A nanobody against a Paenibacillus DUF2508 protein

The surface covered by the nanobody is largely helical, with aromatic and aliphatic side chains set among charged ones. It belongs to a DUF2508 domain-containing protein from Paenibacillus sp. IHBB 10380. The structures and binding effects described here are a model's predictions, plausible at best, and none has been measured.

Target sequence: MKKTWNSWFKKELEEERAEKRSLYTEVLRARARWEEAVMYFEEASGVEEIDYAIHMLEAAEIKYQMYLKQAKKIGLDRSQIYDVEESAV

Starting nanobody: QVQLQESGGGLVQAGGSLRLSCAASGRSIRFYTVGWFRQAPGKEREFVAAISPAGGSTYDADSVKGRFAISRDNAKNTVYLQMNSLKPEDTAVYYCAATDYINIVADPEDYDYWGQGTQVTVSS

Modelled complex:
Amino acid sequence: MKKTWNSWFKKELEEERAEKRSLYTEVLRARARWEEAVMYFEEASGVEEIDYAIHMLEAAEIKYQMYLKQAKKIGLDRSQIYDVEESAV
Amino acid sequence: QVQLQESGGGLVQAGGSLRLSCAASGRSIRFYTVGWFRQAPGKEREFVAAISPAGGSTYDADSVKGRFAISRDNAKNTVYLQMNSLKPEDTAVYYCAATDYINIVADPEDYDYWGQGTQVTVSS
């Protein structure tokens, strides 16, 4: 009974860590795409290219904000991610 | 990781002006929402002003509206706080902070990267 309870509790902790790592990965990916959109917007010239760049930037902002808000809501931080990454090595 | 360093604090007479600088290193400041906070002795940290990345939307706390202005110079990787019409109640340690949020936020808990602070003292 004690071992079964410990196994269940350990599995729940493992699933939580996997969810946080997956979310952190999506945050990093969305951040990178947003940064690319910022740079593209800053280099855009002419009315048509600037209009395209604004829409791409707005889409990237929405996606990044969505994942970042989810991550901060569950308390995701660098120390939690670092621990998981060290284990995976 | 972005690192932040404040400068420009000091002693100034009431009604005077100061400009604080928040120099960033490690990452480009253009990608961060940057806020200024202040803390007087015995008080909680108070939001002053913030500027969003890219387009540079700004928001000022009511207590400083019309007197303080936040701005960004991406070429110098620096955010500024221009403080005019200073009052003795503006006396505090001023902190700059950055967050991965790309919209304006005023809660100190939403900021992940902090400078060490610069003292501003306004004499009457």
């Amino acid at each position: 009974m004690k071992k079964t309870w410990n196994s269940w509790f350990k599995k729940e902790l493992e699933e939580e860590r996997a969810e946080k790592r997956s979310l952190y990965t999506e945050v990093l990916r969305a951040r990178a795409r947003w940064e690319e959109a910022v740079m593209y917007f800053e280099e855009a010239s002419g009315v048509e290219e600037i209009d395209y760049a604004i829409h791409m930037l707005e889409a990237a902002e929405i996606k990044y904000q969505m994942y970042l808000k989810q991550a901060k809501k569950i308390g995701l931080d660098r120390s939690q991610i670092y621990d998981v990454e060290e284990s995976a090595v | 990781q972005v690192q932040l360093q404040e400068s420009g604090g000091g002693l100034v007479q009431a009604g005077g002006s100061l400009r604080l600088s928040c120099a960033a290193s490690g990452r480009s400041i253009r990608f961060y929402t940057v806020g200024w906070f202040r803390q007087a002795p015995g008080k909680e940290r108070e939001f002053v002003a913030a500027i969003s990345p890219a387009g540079g939307s700004t928001y000022d706390a009511d207590s400083v509206k019309g007197r303080f202005a936040i701005s960004r110079d991406n070429a110098k990787n620096t955010v500024y706080l221009q403080m005019n019409s200073l009052k003795p109640e503006d006396t505090a340690v001023y902190y700059c902070a950055a967050t991965d949020y790309i919209n304006i936020v005023a809660d100190p808990e939403d900021y992940d990267y902090w400078g060490q602070g610069t003292q501003v003292t306004v004499s009457s």

Residues are numbered sequentially along each chain, without an antibody numbering scheme. At the outset, the binder's CDR1 lies along target R31, W34, E35, V38, M39 and E42, and P53 in CDR2 meets target W34. CDR3 also reaches target R31 and W34, along with E61, Y64, Q65, L68 and K72. Every edit is to the binder, and each candidate is compared with the parent sequence, meaning the best design up to that point.

1. R27->Q + R30->K + Y32->R. Predicted affinity falls. In the parent sequence, these CDR1 arginines form salt bridges, R27 with target E35 and R30 with target E42, while Y32 grazes target R31. Glutamine gives up a charge pair, and the new arginine puts positive charge near the target's R31. Either could hurt, but the candidate has no reliable placement and the edits cannot be separated. All are dropped.

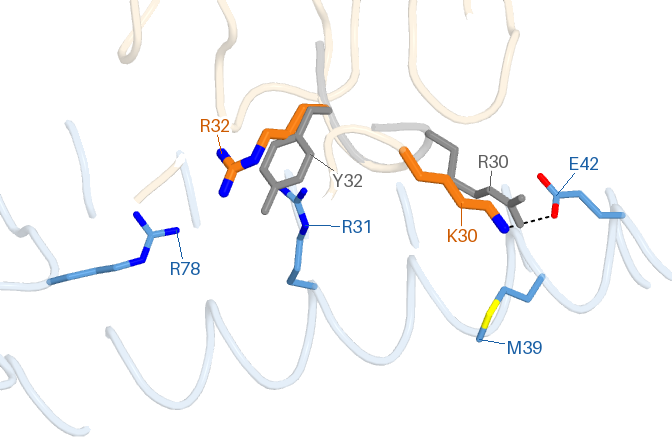
R30->K and Y32->R with target R31, M39, E42 and R78; in the close-ups, old side chains are gray, new ones orange and target residues blue. Here and below, any dashes link polar atoms that lie close in one sampled model; the text counts only contacts that most of the models share.

2. D100->L + I102->L. Predicted affinity rises, and this becomes the parent sequence. In CDR3, L100 keeps the aspartate's backbone hydrogen bonds to target R31 and Y64 and adds packing against target R78 and I81. L102 meets the same target residues as the isoleucine: W34, E61, Y64 and Q65. Elsewhere, binder R27 reaches target Y82, and binder D112 settles against target R78 and S79. The added nonpolar contact at position 100 is a plausible cause, although neither edit is tested alone here.

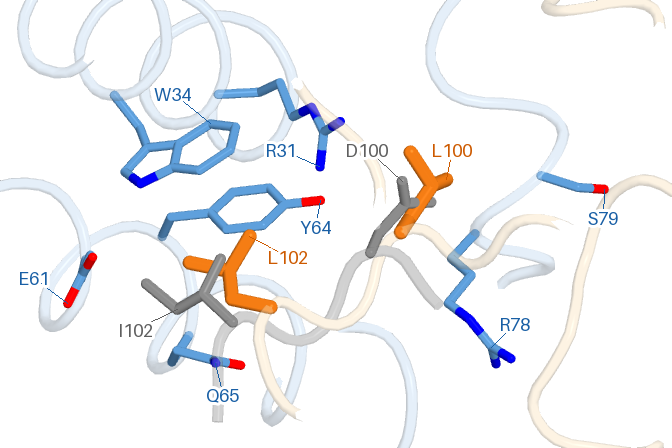
D100->L and I102->L with target R31, W34, Y64, Q65 and R78.

3. F31->Y + P53->F + L102->M. Predicted affinity falls sharply, and the candidate is discarded. Binder F31 in CDR1 lies against target W34, E35, V38 and M39, and binder P53 and L102 also touch that tryptophan. An added hydroxyl, a bulky ring and a more flexible chain may together spoil the fit around it, but the model finds no trustworthy complex to show how.

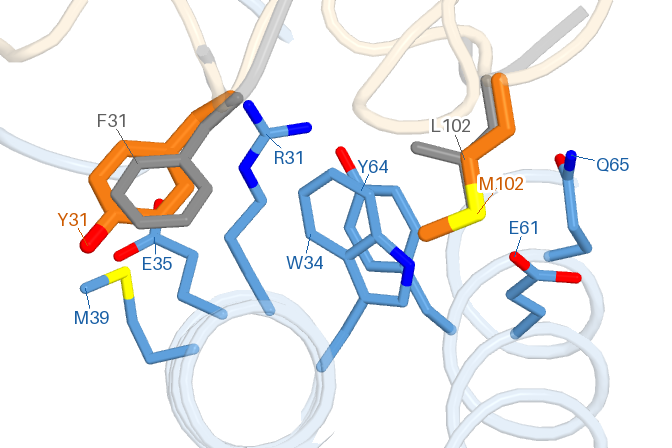
F31->Y and L102->M overlaid on the parent's pose, with target W34, E35, M39 and Y64.

4. L102->N + N103->W. This pair brings a large fall in predicted affinity and is set aside. Binder L102 nestles by target W34 and Y64, whereas its CDR3 neighbor N103 only brushes target Q65. The edits put a polar group against aromatic rings and a large indole at a lightly engaged position. The binding mode becomes uncertain, and this candidate alone cannot apportion the loss.

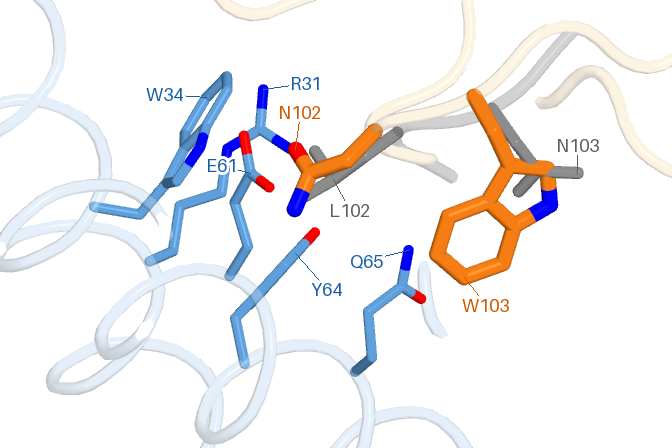
L102->N and N103->W overlaid on the parent's pose, with target W34, E61, Y64 and Q65.

5. F31->D. Predicted affinity falls steeply, so the phenylalanine stays. Its ring covers target W34, V38 and M39 and lies beside target E35. Aspartate would remove that nonpolar cover and bring a negative charge close to the glutamate, a likely reason why no convincing complex emerges.

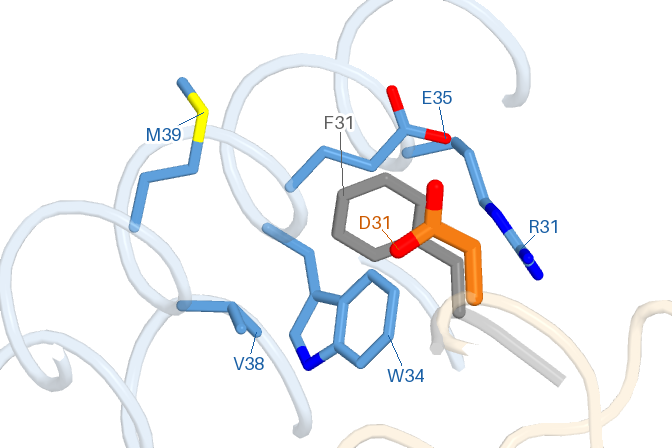
F31->D with target R31, W34, E35, V38 and M39.

6. Y32->D. Again predicted affinity falls a long way, and the edit is rejected. Binder Y32 has only glancing contact with target R31 and Y82, which does little to explain the result or the uncertain docking. The tyrosine may instead support the shape of the binder's own loops.

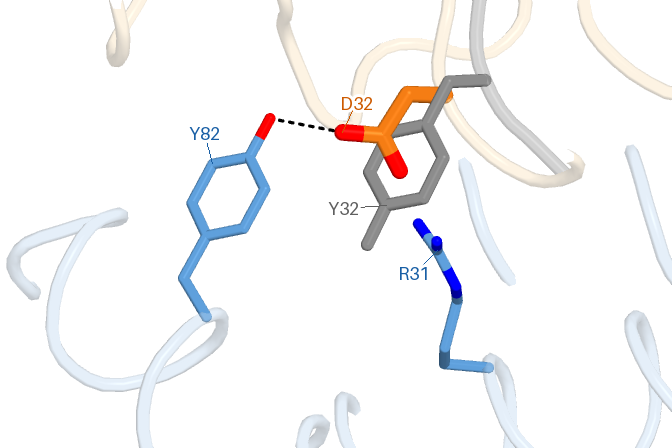
Y32->D with target R31 and Y82.

7. L102->N. The fall in predicted affinity is large, and leucine is retained. This isolates an edit from candidate 4 and shows that it suffices to unsettle the modelled complex. Asparagine is close to leucine in size, but its amide is costly to take out of water and probably a poor partner for target W34 and Y64, even with target E61 and Q65 nearby.

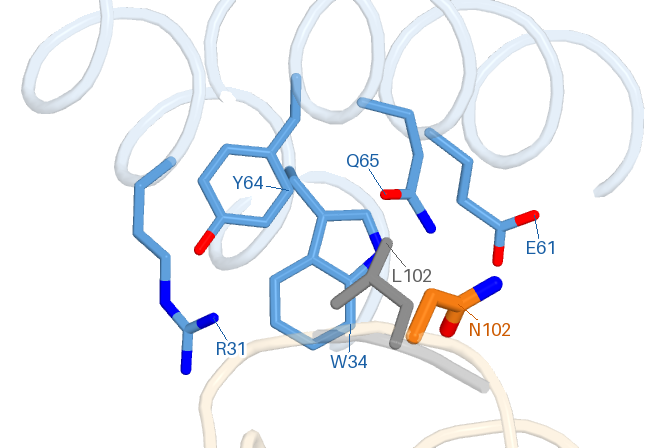
L102->N overlaid on the parent's pose, with target W34, E61, Y64 and Q65.

8. Y101->I. Predicted affinity falls heavily, and the parent sequence stands. In CDR3, Y101 rests against target L68 and R78. Isoleucine is hydrophobic, but it is shorter and lacks the flat ring that can lie along both a leucine and an arginine. Reach and shape may therefore matter, though the candidate's own contacts cannot be read with confidence.

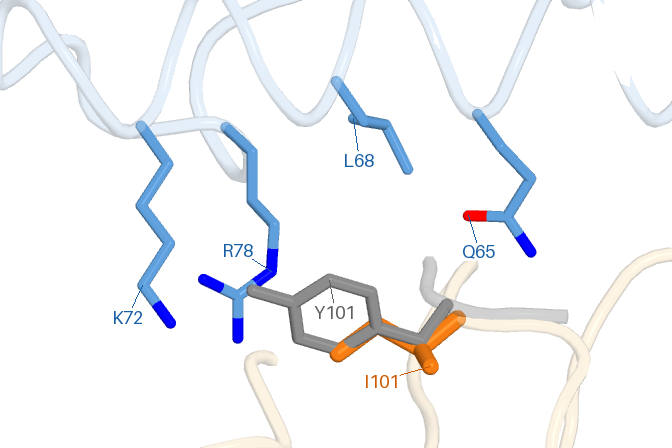
Y101->I overlaid on the parent's pose, with target Q65, L68, K72 and R78.

9. Y101->Q. Here too predicted affinity falls far, and tyrosine is kept. Glutamine offers hydrogen bonding but little nonpolar surface for target L68 and R78, and it yields no dependable pose. Since both an aliphatic and a polar replacement fare badly, the aromatic ring is the likeliest requirement.

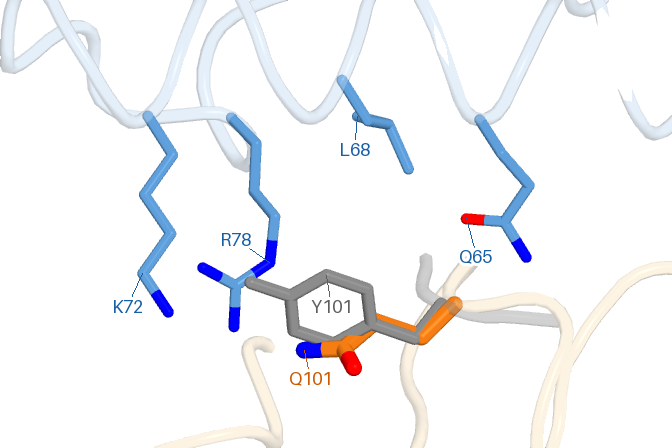
Y101->Q overlaid on the parent's pose, with target Q65, L68, K72 and R78.

10. D112->Y. A large fall in predicted affinity rules this candidate out. Binder D112, late in CDR3, lies against target R78 and S79 and forms a salt bridge with the arginine. Tyrosine removes the charge and adds bulk beside this target loop, and either change could account for the model's failure to settle on a complex.

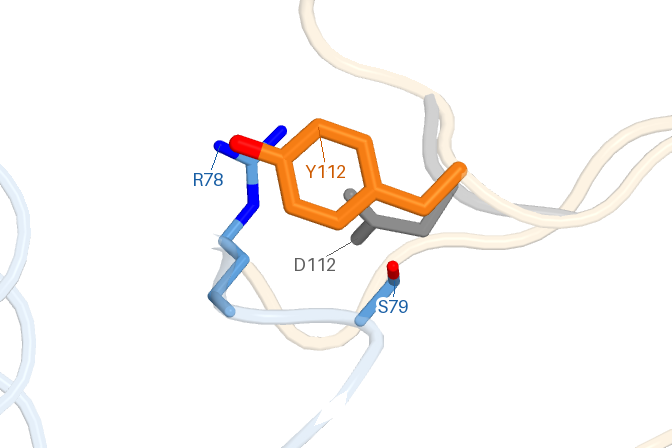
D112->Y with target R78 and S79.

11. F31->L + A54->I + T99->S. Predicted affinity rises, and all these edits enter the parent sequence. Binder L31 keeps the backbone hydrogen bond to target R31 and the contact with W34 and E35, but gives up V38 and M39. In CDR2, A54 only skims target V38 and E42, whereas I54 sits against W34, V38 and F41. In CDR3, T99 grazes target R78, and S99 makes no lasting contact.

Elsewhere, binder D110 gains a salt bridge with target K72, while binder R27 moves near the like-charged target R31. Binder R27, R30 and L100 lose their packing with target Y82, M39 and R78, respectively. CDR2 seems to take over part of the nonpolar patch from CDR1, but no single edit can be credited.

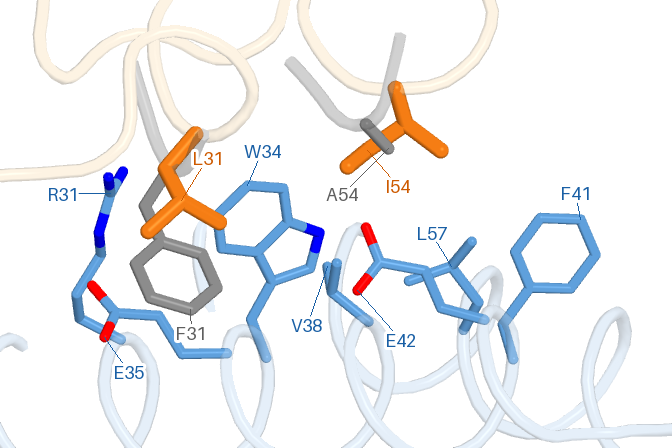
F31->L and A54->I with target W34, E35, V38, F41 and E42.

12. L102->I. Predicted affinity is essentially unchanged, and leucine stays. Isoleucine meets the same target W34, E61, Y64 and Q65, although a hydrogen bond from binder N103 to target Q65 disappears. The site appears to accept either branched hydrocarbon, in contrast to asparagine.

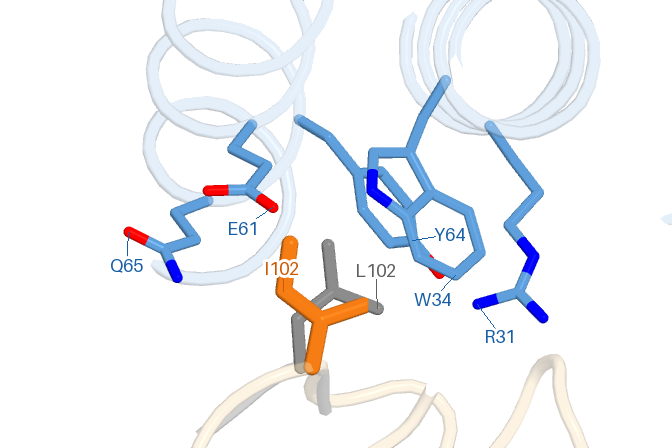
L102->I with target W34, E61, Y64 and Q65.

13. S99->L. Predicted affinity falls markedly, and serine remains. Binder S99 has no persistent contact with the target, so lost contacts do not explain the result, and the candidate cannot be placed reliably. As threonine and serine are both accommodated, the larger leucine may crowd the base of CDR3.

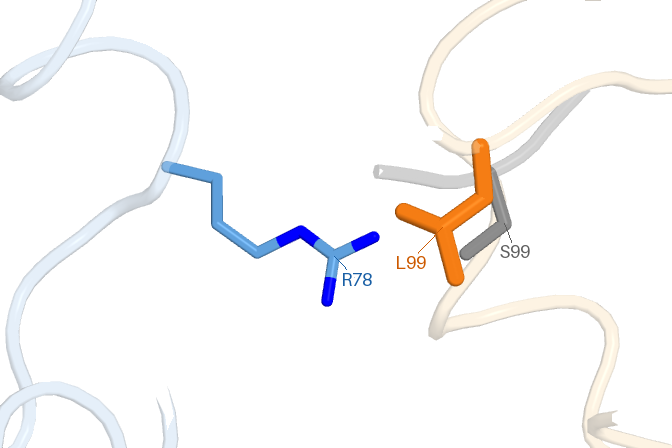
S99->L overlaid on the parent's pose, with target R78.

14. R30->A. Predicted affinity falls, so the arginine is kept. Binder R30 forms a salt bridge with target E42, which alanine can neither reach nor complement. Binder L102 gains a backbone hydrogen bond to target Q65, and binder D110 a salt bridge with target R78, but these apparently do not compensate. The lost charge pair is the most direct explanation.

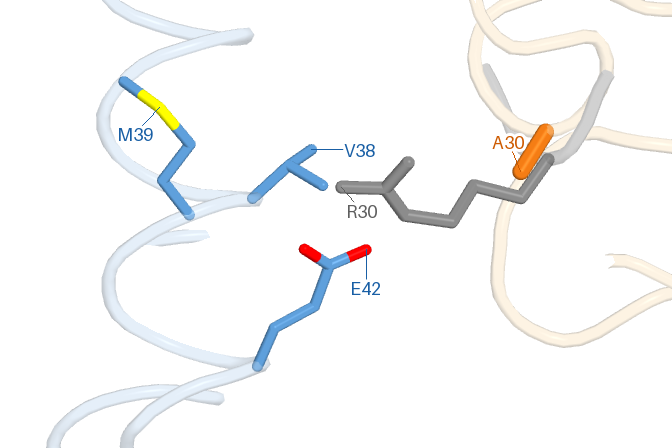
R30->A with target V38, M39 and E42.

15. L31->I + I54->V. Predicted affinity falls drastically, and neither edit is adopted. Binder L31 and I54 both touch target W34, with I54 extending to V38 and F41. The edits move a branch toward the backbone at position 31 and shorten position 54. Such modest changes may disturb a close fit, but with no credible complex the cause stays open.

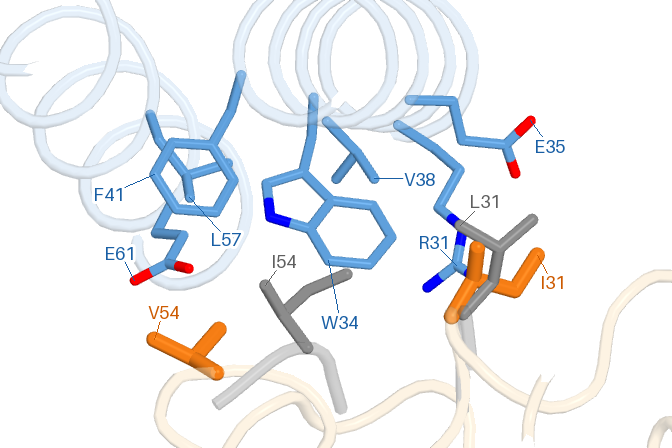
L31->I and I54->V overlaid on the parent's pose, with target W34, E35, V38 and F41.

16. R27->I. Predicted affinity holds about level, and the parent sequence keeps its arginine. Binder R27 pairs with target E35 but also sits near the positive target R31, whereas isoleucine makes no regular contact. The lost attraction and the relieved repulsion may roughly cancel, so a salt bridge need not be a net gain.

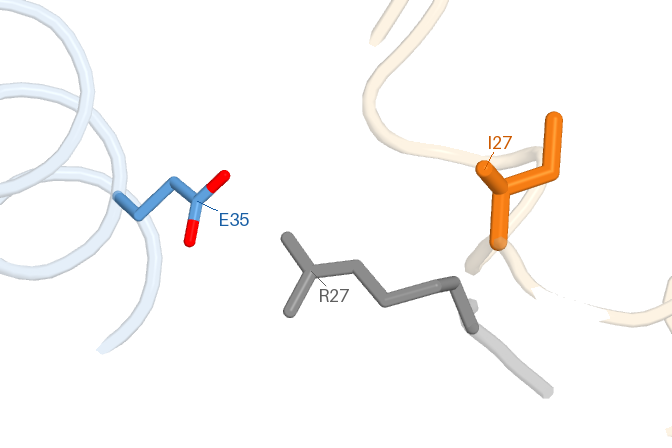
R27->I with target E35.

17. G55->S. Predicted affinity rises, and the edit is carried forward. Neither residue at this CDR2 position engages the target consistently. Binder L100 regains its contact with target R78, while binder I54 loses target F41. These shifts do not clearly explain the gain; serine may restrict a loop that glycine leaves flexible.

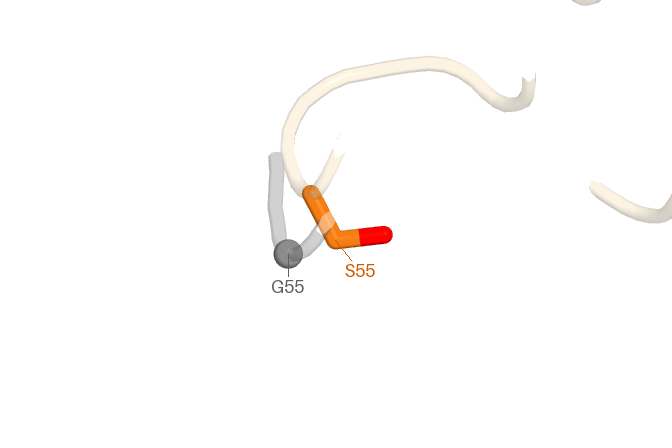
G55->S, with no target residue near enough to be drawn.

Candidate 17 is the best design overall, carrying F31->L + A54->I + G55->S + T99->S + D100->L + I102->L. Its predicted affinity is far above that of the starting nanobody, although the modelled interface is only moderately confident.

Final nanobody: QVQLQESGGGLVQAGGSLRLSCAASGRSIRLYTVGWFRQAPGKEREFVAAISPISGSTYDADSVKGRFAISRDNAKNTVYLQMNSLKPEDTAVYYCAASLYLNIVADPEDYDYWGQGTQVTVSS

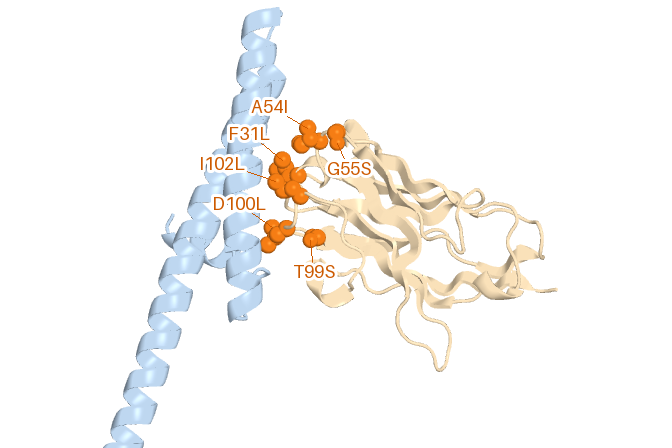
The whole final complex, with the target pale blue, the binder pale orange and side chains that differ from the start as orange spheres.

For this target, the predictions favor a nonpolar center built around its W34, which binder L31, P53, I54 and L102 all touch. Position 102 takes leucine or isoleucine. Leucine at 31 and isoleucine at 54, the latter reaching target V38, are favored in combination. Binder L100 extends the nonpolar contact to target R78 and I81 while its backbone hydrogen-bonds to target Y64, and binder position 101 appears to need an aromatic ring against target L68.

Around this center, the predictions favor complementary charges: binder R30 for target E42 and binder D112 for target R78. Binder D110 also pairs with target K72, though it is not tested by an edit, while the charge at binder position 27 seems dispensable. Among binder positions with little direct contact, the models prefer tyrosine at 32, serine at 55 and a small residue at 99. They argue against putting aspartate or asparagine into the nonpolar center, giving up the ring at 101, removing the charges at 30 and 112, or adding bulk at the base of CDR3.